A minibinder against 8-oxo-dGTP diphosphatase

The target is 8-oxo-dGTP diphosphatase from Streptococcus pneumoniae, with the sequence: MPQLATICYIDNGKELLMLHRNKKPNDVHEGKWIGVGGKLERGETPQECAVREILEETGLKAKPVLKGVITFPEFTPDLDWYTYVFKVTEFEGDLIDCNEGMLEWVPYDEVLSKPTWEGDHTFVEWLLEDKPFFSAKFVYDGDKLLDTQVDFYE

The starting design is a minibinder of 93 residues: GKLPLDPEQQREARRLARELMQKSNDEASAAGARSGGKVREQKDLGPEERAERERRSRDIQIRKDFRKMIESGEAENEADYRRQKARTEAAIQ

The two are predicted to dock like this:
Amino acid sequence: MPQLATICYIDNGKELLMLHRNKKPNDVHEGKWIGVGGKLERGETPQECAVREILEETGLKAKPVLKGVITFPEFTPDLDWYTYVFKVTEFEGDLIDCNEGMLEWVPYDEVLSKPTWEGDHTFVEWLLEDKPFFSAKFVYDGDKLLDTQVDFYE
Amino acid sequence: GKLPLDPEQQREARRLARELMQKSNDEASAAGARSGGKVREQKDLGPEERAERERRSRDIQIRKDFRKMIESGEAENEADYRRQKARTEAAIQ
Repeated sequence: MPQLATICYIDNGKELLMLHRNKKPNDVHEGKWIGVGGKLERGETPQECAVREILEETGLKAKPVLKGVITFPEFTPDLDWYTYVFKVTEFEGDLIDCNEGMLEWVPYDEVLSKPTWEGDHTFVEWLLEDKPFFSAKFVYDGDKLLDTQVDFYE
Repeated sequence: GKLPLDPEQQREARRLARELMQKSNDEASAAGARSGGKVREQKDLGPEERAERERRSRDIQIRKDFRKMIESGEAENEADYRRQKARTEAAIQ
């Protein structure tokens, strides 16, 4: 059965809120900076999952906007991942402490210098450039990005 | 839990989860109003503000924990959950 997940980039107009994954044991993302998000729970839509994960990880009440879907074939052993990508410009509240890592506002021009999944740089650029809705495939072997494909839907 | 929840138990668990989400949303709105819409980093907080962030963080994690225990059947209801957590907290302190 595939893994369904969300990833959300909260955008205040000059910075993205990123999570430095440094607190969770046995974390596939250990040491990396990623957007906020998580795995869908039974019966959730991607939108419901995004709202819940943002609230649980950041304390913010948000209105995420779905921007695309990325397929990661065999991202973990024997498991394909399907990730719904959101951009978030409408949000309110104050940050909380996240159990999975440290939350930081990262200026747009510093995002690419963070240790991230290599493919994340590509789709974050799509979000910052306001590319049309996308469906993409990112093929990893461990941390190495082997291939990318994308369709944009205008 | 020992047994999967039946459909009625699953519906009740989702209803409780919605209630808990609404409480957390209300708290987020109140926090936003207090800060004048500014989202502040932890390094910019004074002692009282940091303590409030910690309390909110704990409350959100408690609500998440409660939701998961109800959904799994490990807790029967809110009262049962609170009894289990009170025993755990007393043993630690």

The site on the target includes a helix bearing Arg52, Leu55 and Glu56, the loop after it with Gly59 and Lys61, and a longer loop from Phe91 to Glu100. Target Glu41, Arg42 and Glu44 contribute another loop. The surface is largely acidic, with hydrophobic footholds at Leu55, Phe91, Leu95 and Ile96. The binder meets it with two helices and the loop between them.

All structures here, and every gain or loss of binding, are computed predictions that no measurement has confirmed. Each mutant is made from the best binder so far, called the parent, and compared with it.

Arg14Leu changes a residue in the binder's first helix that sits close to target Arg42, another positive charge. This mutation is predicted to weaken binding, and the parent stays. The mutant cannot be placed reliably on the target. Removing a repulsion would ordinarily help, so the contacts do not explain the result.

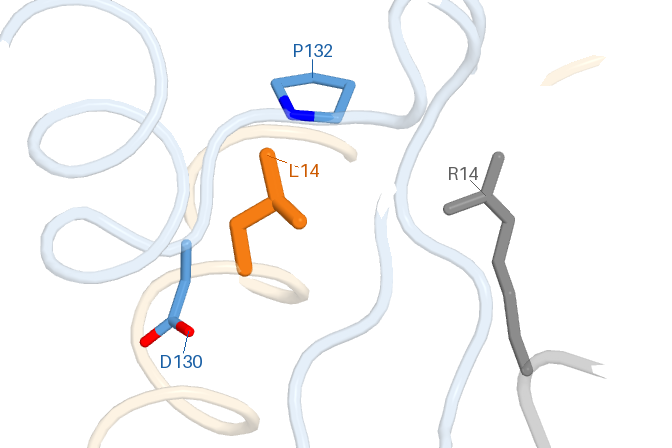
Arg14Leu is shown with the parent laid onto the mutant's pose, the old side chain in gray, the new one in orange, and target Asp130 and Pro132 in blue. The close-ups each come from a single predicted structure, whose polar contacts are dashed; a bond that most other predictions lack is treated as absent in the text.

Glu41Ser and Arg56Ala come together. Binder Glu41, in the loop, rests against target Trp105, while binder Arg56, in the second helix, touches target Ile96 and hydrogen-bonds to the backbone of Gly59 and Asp94. With both in place, the binder is predicted to fall far short of the parent, and the pair is dropped. No dependable binding arrangement emerges. The shorter side chains may give up useful contacts, but neither mutation can be blamed alone.

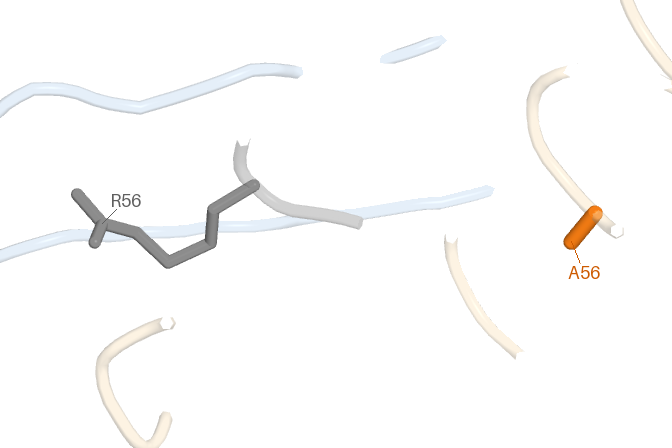
Arg56Ala is shown with the parent overlaid on the mutant's pose and no target residue near enough to draw.

Ser24Leu and Arg53Asn alter one residue in each binder helix. Ser24 touches target Leu55, and Arg53 lies along target Leu95, Ile96 and Asp97, with a hydrogen bond to the Leu95 backbone. All told, this mutant is predicted to bind far more strongly, and it becomes the parent. Binder Leu24 contacts target Leu55 and Glu56, while Asn53 keeps only the backbone bond. Binder Ala28, Ala31 and Arg40 gain packing, although Arg56 loses its bonds to the target backbone. Leucine against leucine is a plausible hydrophobic gain, but the credit belongs to the pair.

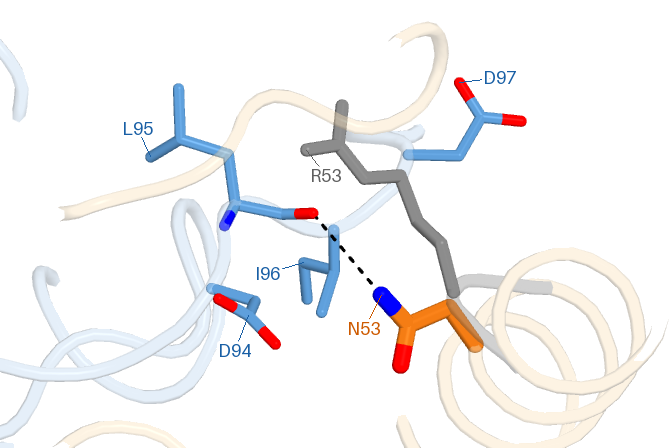
Arg53Asn is shown beside target Asp94, Leu95, Ile96 and Asp97.

Asn25Leu and Gln42Val replace two polar binder residues with hydrophobic ones. In this parent, Asn25 in the first helix only grazes target Leu55 and Lys61, and Gln42 in the loop just reaches target Leu95, Ile96 and Asp97. In the predictions, the pair appears to compromise binding severely, and it is set aside. The mutant's placement is too uncertain to read contacts from, so the cause remains open.

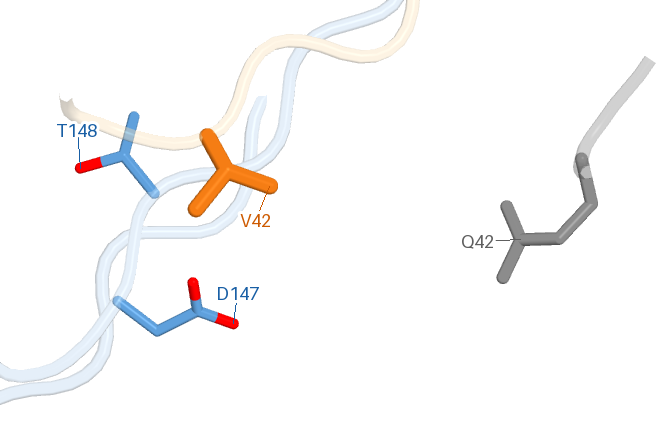
Gln42Val is shown with target Asp147 and Thr148, the parent overlaid on the mutant's pose.

Leu24Arg puts a long, charged side chain where the binder's first helix meets target Leu55 and Glu56. The prediction is that it probably weakens binding, so leucine stays. The binder shifts, leaving Arg24 in only faint contact with target Tyr108. Binder Arg40 and Arg56 gain bonds to the target backbone, but Met21 loses target Arg52, and Ala28 and Ser29 lose target Lys61. A charged group may be a poor partner for the hydrophobic target Leu55.

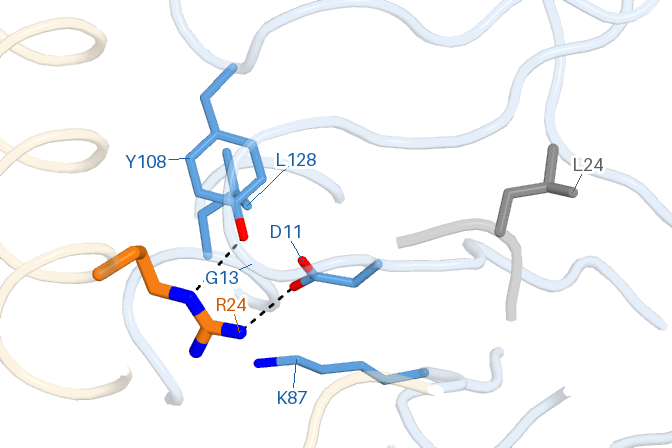
Leu24Arg is shown with target Asp11, Gly13, Lys87, Tyr108 and Leu128, the parent overlaid on the mutant's pose.

Leu24Tyr brings an aromatic ring to the same contact with target Leu55 and Glu56. With tyrosine in place, the binder is expected to underperform the parent, which is retained. Tyr24 still touches target Leu55, but the binder moves and sheds the same contacts with target Arg52 and Lys61, picking up others at Arg42 and Glu44. Since both arginine and tyrosine displace the binder, the position seems suited to a hydrophobic side chain of moderate size.

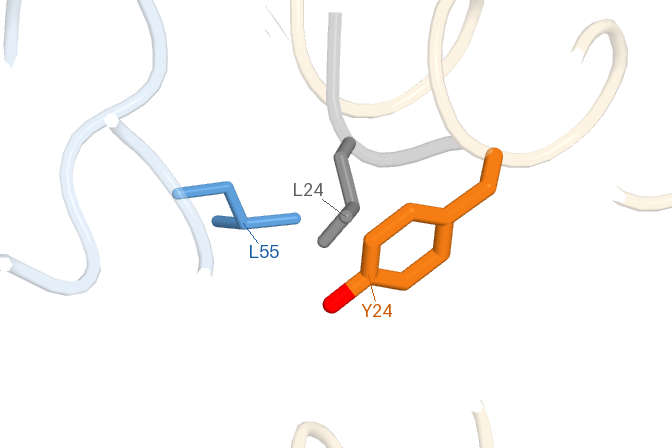
Leu24Tyr is shown with target Leu55, the parent overlaid on the mutant's pose.

Gly32Tyr adds a side chain where the binder's first helix scarcely reaches target Glu92 and Gly93. Overall, the mutant is computed to bind far more strongly, and it becomes the parent. Tyr32 lies against target Glu92. Binder Arg40 and Arg56 gain hydrogen bonds to target Asp94 and Gly59, respectively, and binder Ile60 meets target Ile96, while Ala28 and Ala31 lose their packing. The ring probably fills space that glycine leaves empty.

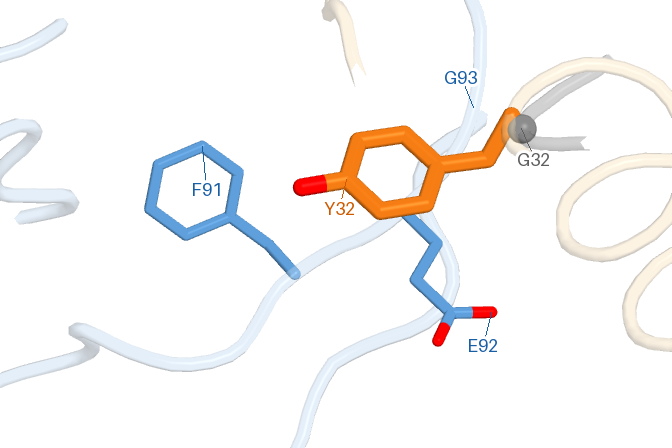
Gly32Tyr is shown beside target Phe91, Glu92 and Gly93.

Arg63Phe replaces a residue in the binder's second helix that forms a salt bridge with target Glu56. As modelled, it appears to boost binding slightly, and it is carried forward. Phe63 rests on target Arg52 and Glu56. Covering the hydrocarbon portions of those side chains, and removing a positive charge near Arg52, may just outweigh the lost bridge.

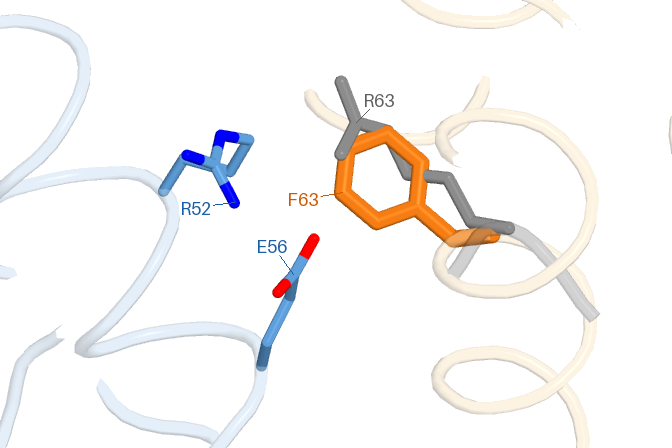
Arg63Phe is shown beside target Arg52 and Glu56.

Leu45His changes a binder loop residue that only brushes target Asp94. The mutation is predicted to weaken binding and is not kept. His45 is just as marginal a contact, but binder Ser57 loses target Ile96 and binder Gln61 loses its hydrogen bond to target Asn99, while new contacts form elsewhere. The effect may be indirect, through the shape of the binder's loop.

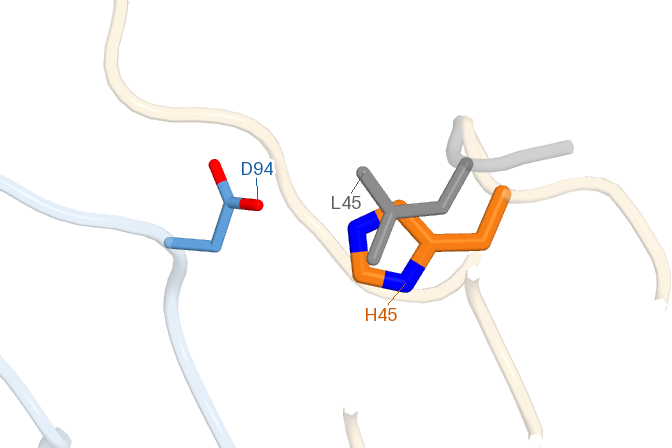
Leu45His is shown beside target Asp94.

Tyr32Leu exchanges the binder ring lying on target Glu92 for a smaller, branched side chain. With leucine here, the binder underperforms the parent in the predictions, so tyrosine stays. Leu32 still touches target Glu92, and binder Ala28 and Val39 even gain contacts. As tyrosine ranks above both glycine and leucine, its broad ring or polar tip may suit this polar patch, though the contacts alone do not show why.

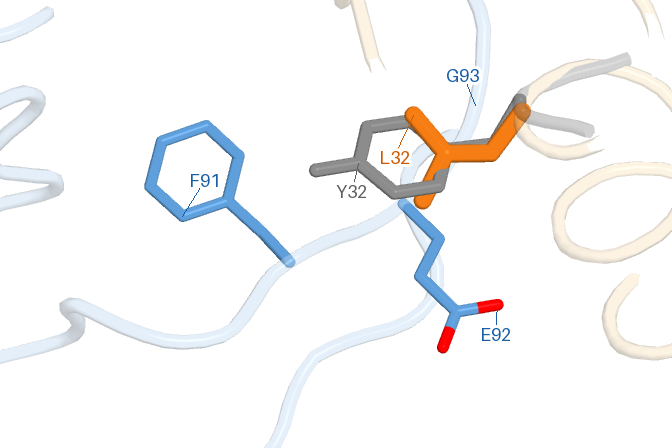
Tyr32Leu is shown beside target Phe91, Glu92 and Gly93.

Lys64Asn shortens and neutralizes a residue of the binder's second helix that leans on target Glu56. On balance, the mutant is predicted to bind about as well as the parent, which stays. Asn64 keeps the contact, and binder Arg67 gains a salt bridge to target Glu44. The lysine's charge seems dispensable, unless the new bridge is compensating.

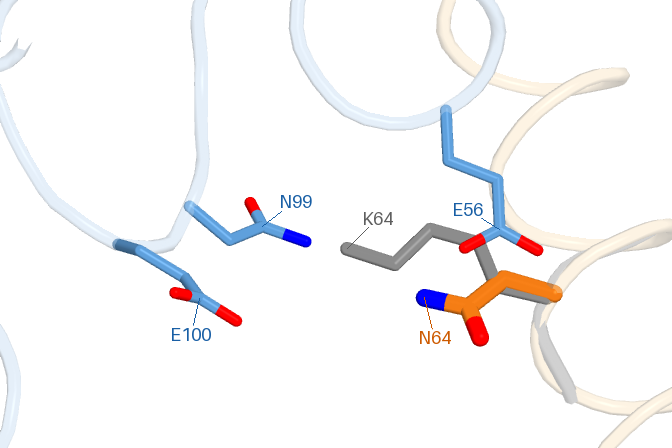
Lys64Asn is shown beside target Glu56, Asn99 and Glu100.

Glu41Val and Asn53Tyr both face the target's long loop. Binder Glu41 now only skims target Leu95 and Trp105, while binder Asn53 hydrogen-bonds to the Leu95 backbone. By computation, the pair appears to compromise binding, and neither is kept. Yet Val41 packs against target Leu95, and Tyr53 retains the backbone bond, adds one to target Asp97 and touches Leu95 and Ile96. Binder Ser57 loses target Ile96, perhaps through crowding, but the two mutations' effects cannot be separated.

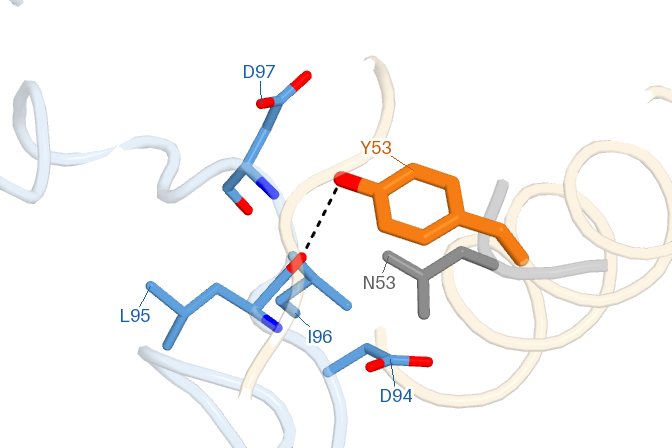
Asn53Tyr is shown beside target Asp94, Leu95, Ile96 and Asp97.

Arg56Tyr and Glu71Arg both lie in the binder's second helix. Arg56 hydrogen-bonds to the backbone of target Gly59. Glu71 sits against the like-charged target Glu41 and touches target Arg42, bonding to its backbone. Together they are predicted to leave binding about as it is, and the parent stays. Tyr56 keeps the Gly59 bond and packs against target Gly59 and Ile96, while Arg71 forms a salt bridge with target Glu41 but gives up Arg42. Binder Val39 also loses target Leu95, so gains and losses may cancel.

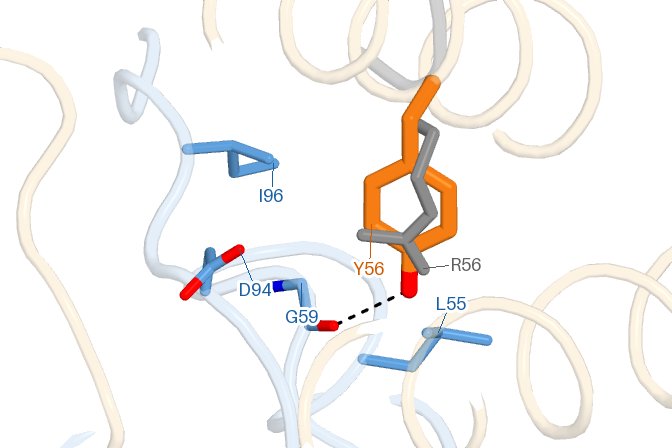
Arg56Tyr is shown beside target Leu55, Gly59, Asp94 and Ile96.

Val39Asn puts a polar group where the binder's loop contacts target Phe91 and Leu95. With it in place, the binder is expected roughly to match the parent, and valine is retained. Asn39 still touches target Phe91 and trades the Leu95 contact for a hydrogen bond to the Gly93 backbone, apparently an even exchange.

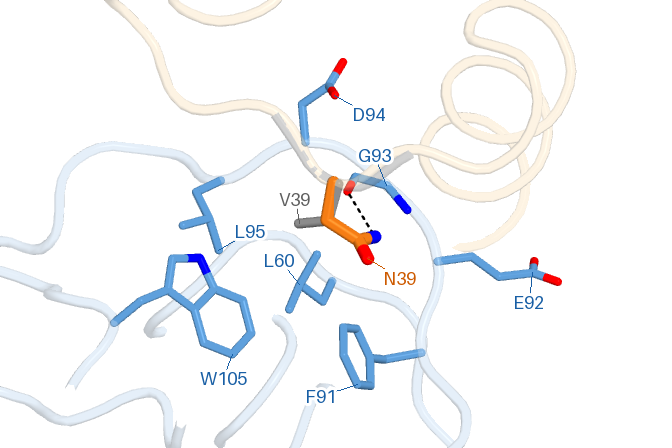
Val39Asn is shown among target Leu60, Phe91, Gly93, Leu95, Trp105 and their neighbors.

Asn53Gln lengthens by one carbon the binder side chain that bonds to the backbone of target Leu95. All told, the mutant is predicted to bind slightly more weakly, and asparagine stays. Gln53 bonds to the backbone of both target Asp94 and Leu95, but binder Ser57 and Gln61 lose target Ile96 and Asn99, respectively. The extra length may nudge the second helix away from that loop.

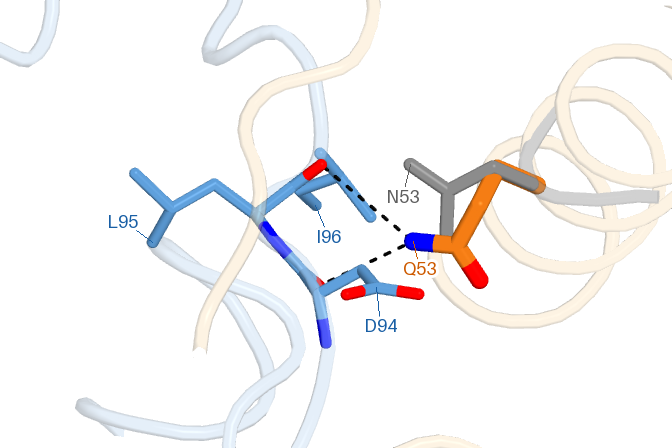
Asn53Gln is shown beside target Asp94, Leu95 and Ile96.

The best design of the series carries Ser24Leu, Gly32Tyr, Arg53Asn and Arg63Phe. It ranks far above the start in predicted binding, and its interface is modelled with confidence. Its sequence is: GKLPLDPEQQREARRLARELMQKLNDEASAAYARSGGKVREQKDLGPEERAENERRSRDIQIFKDFRKMIESGEAENEADYRRQKARTEAAIQ

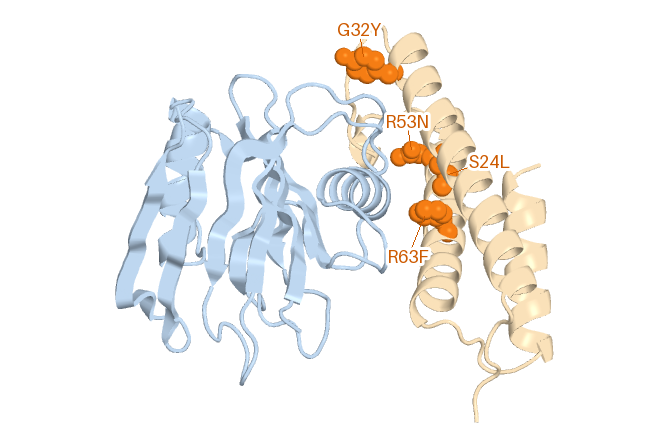
The final complex is shown with the target in pale blue, the binder in pale orange and the side chains that differ from the start as orange spheres.

The predictions favor a binder that packs closely against this charged surface. In the first helix, they favor a medium-sized hydrophobic Leu24 joining Met21 on target Leu55, and the ring of Tyr32 on target Glu92. In the second, they slightly prefer an aromatic Phe63 across target Arg52 and Glu56 to a salt bridge, and a short Asn53 to glutamine at the target Leu95 backbone. Binder Arg40 on target Asp94, Ile60 on target Ile96 and Arg67 on target Glu41 also support the modelled interface, though none is varied here. Binder positions 39 and 64 tolerate asparagine.

The predictions disfavor tyrosine and probably arginine at binder position 24, glycine or leucine at 32, and shortening binder Glu41 and Arg56 together. They also suggest care with binder Arg14, Leu45 and the Asn25 and Gln42 pair, where the substitutions tried cost predicted binding despite little direct contact. Finally, they favor keeping binder Ser57 and Gln61 against target Ile96 and Asn99, since several mutants that gain contacts elsewhere but lose one or both of these rank below their parent.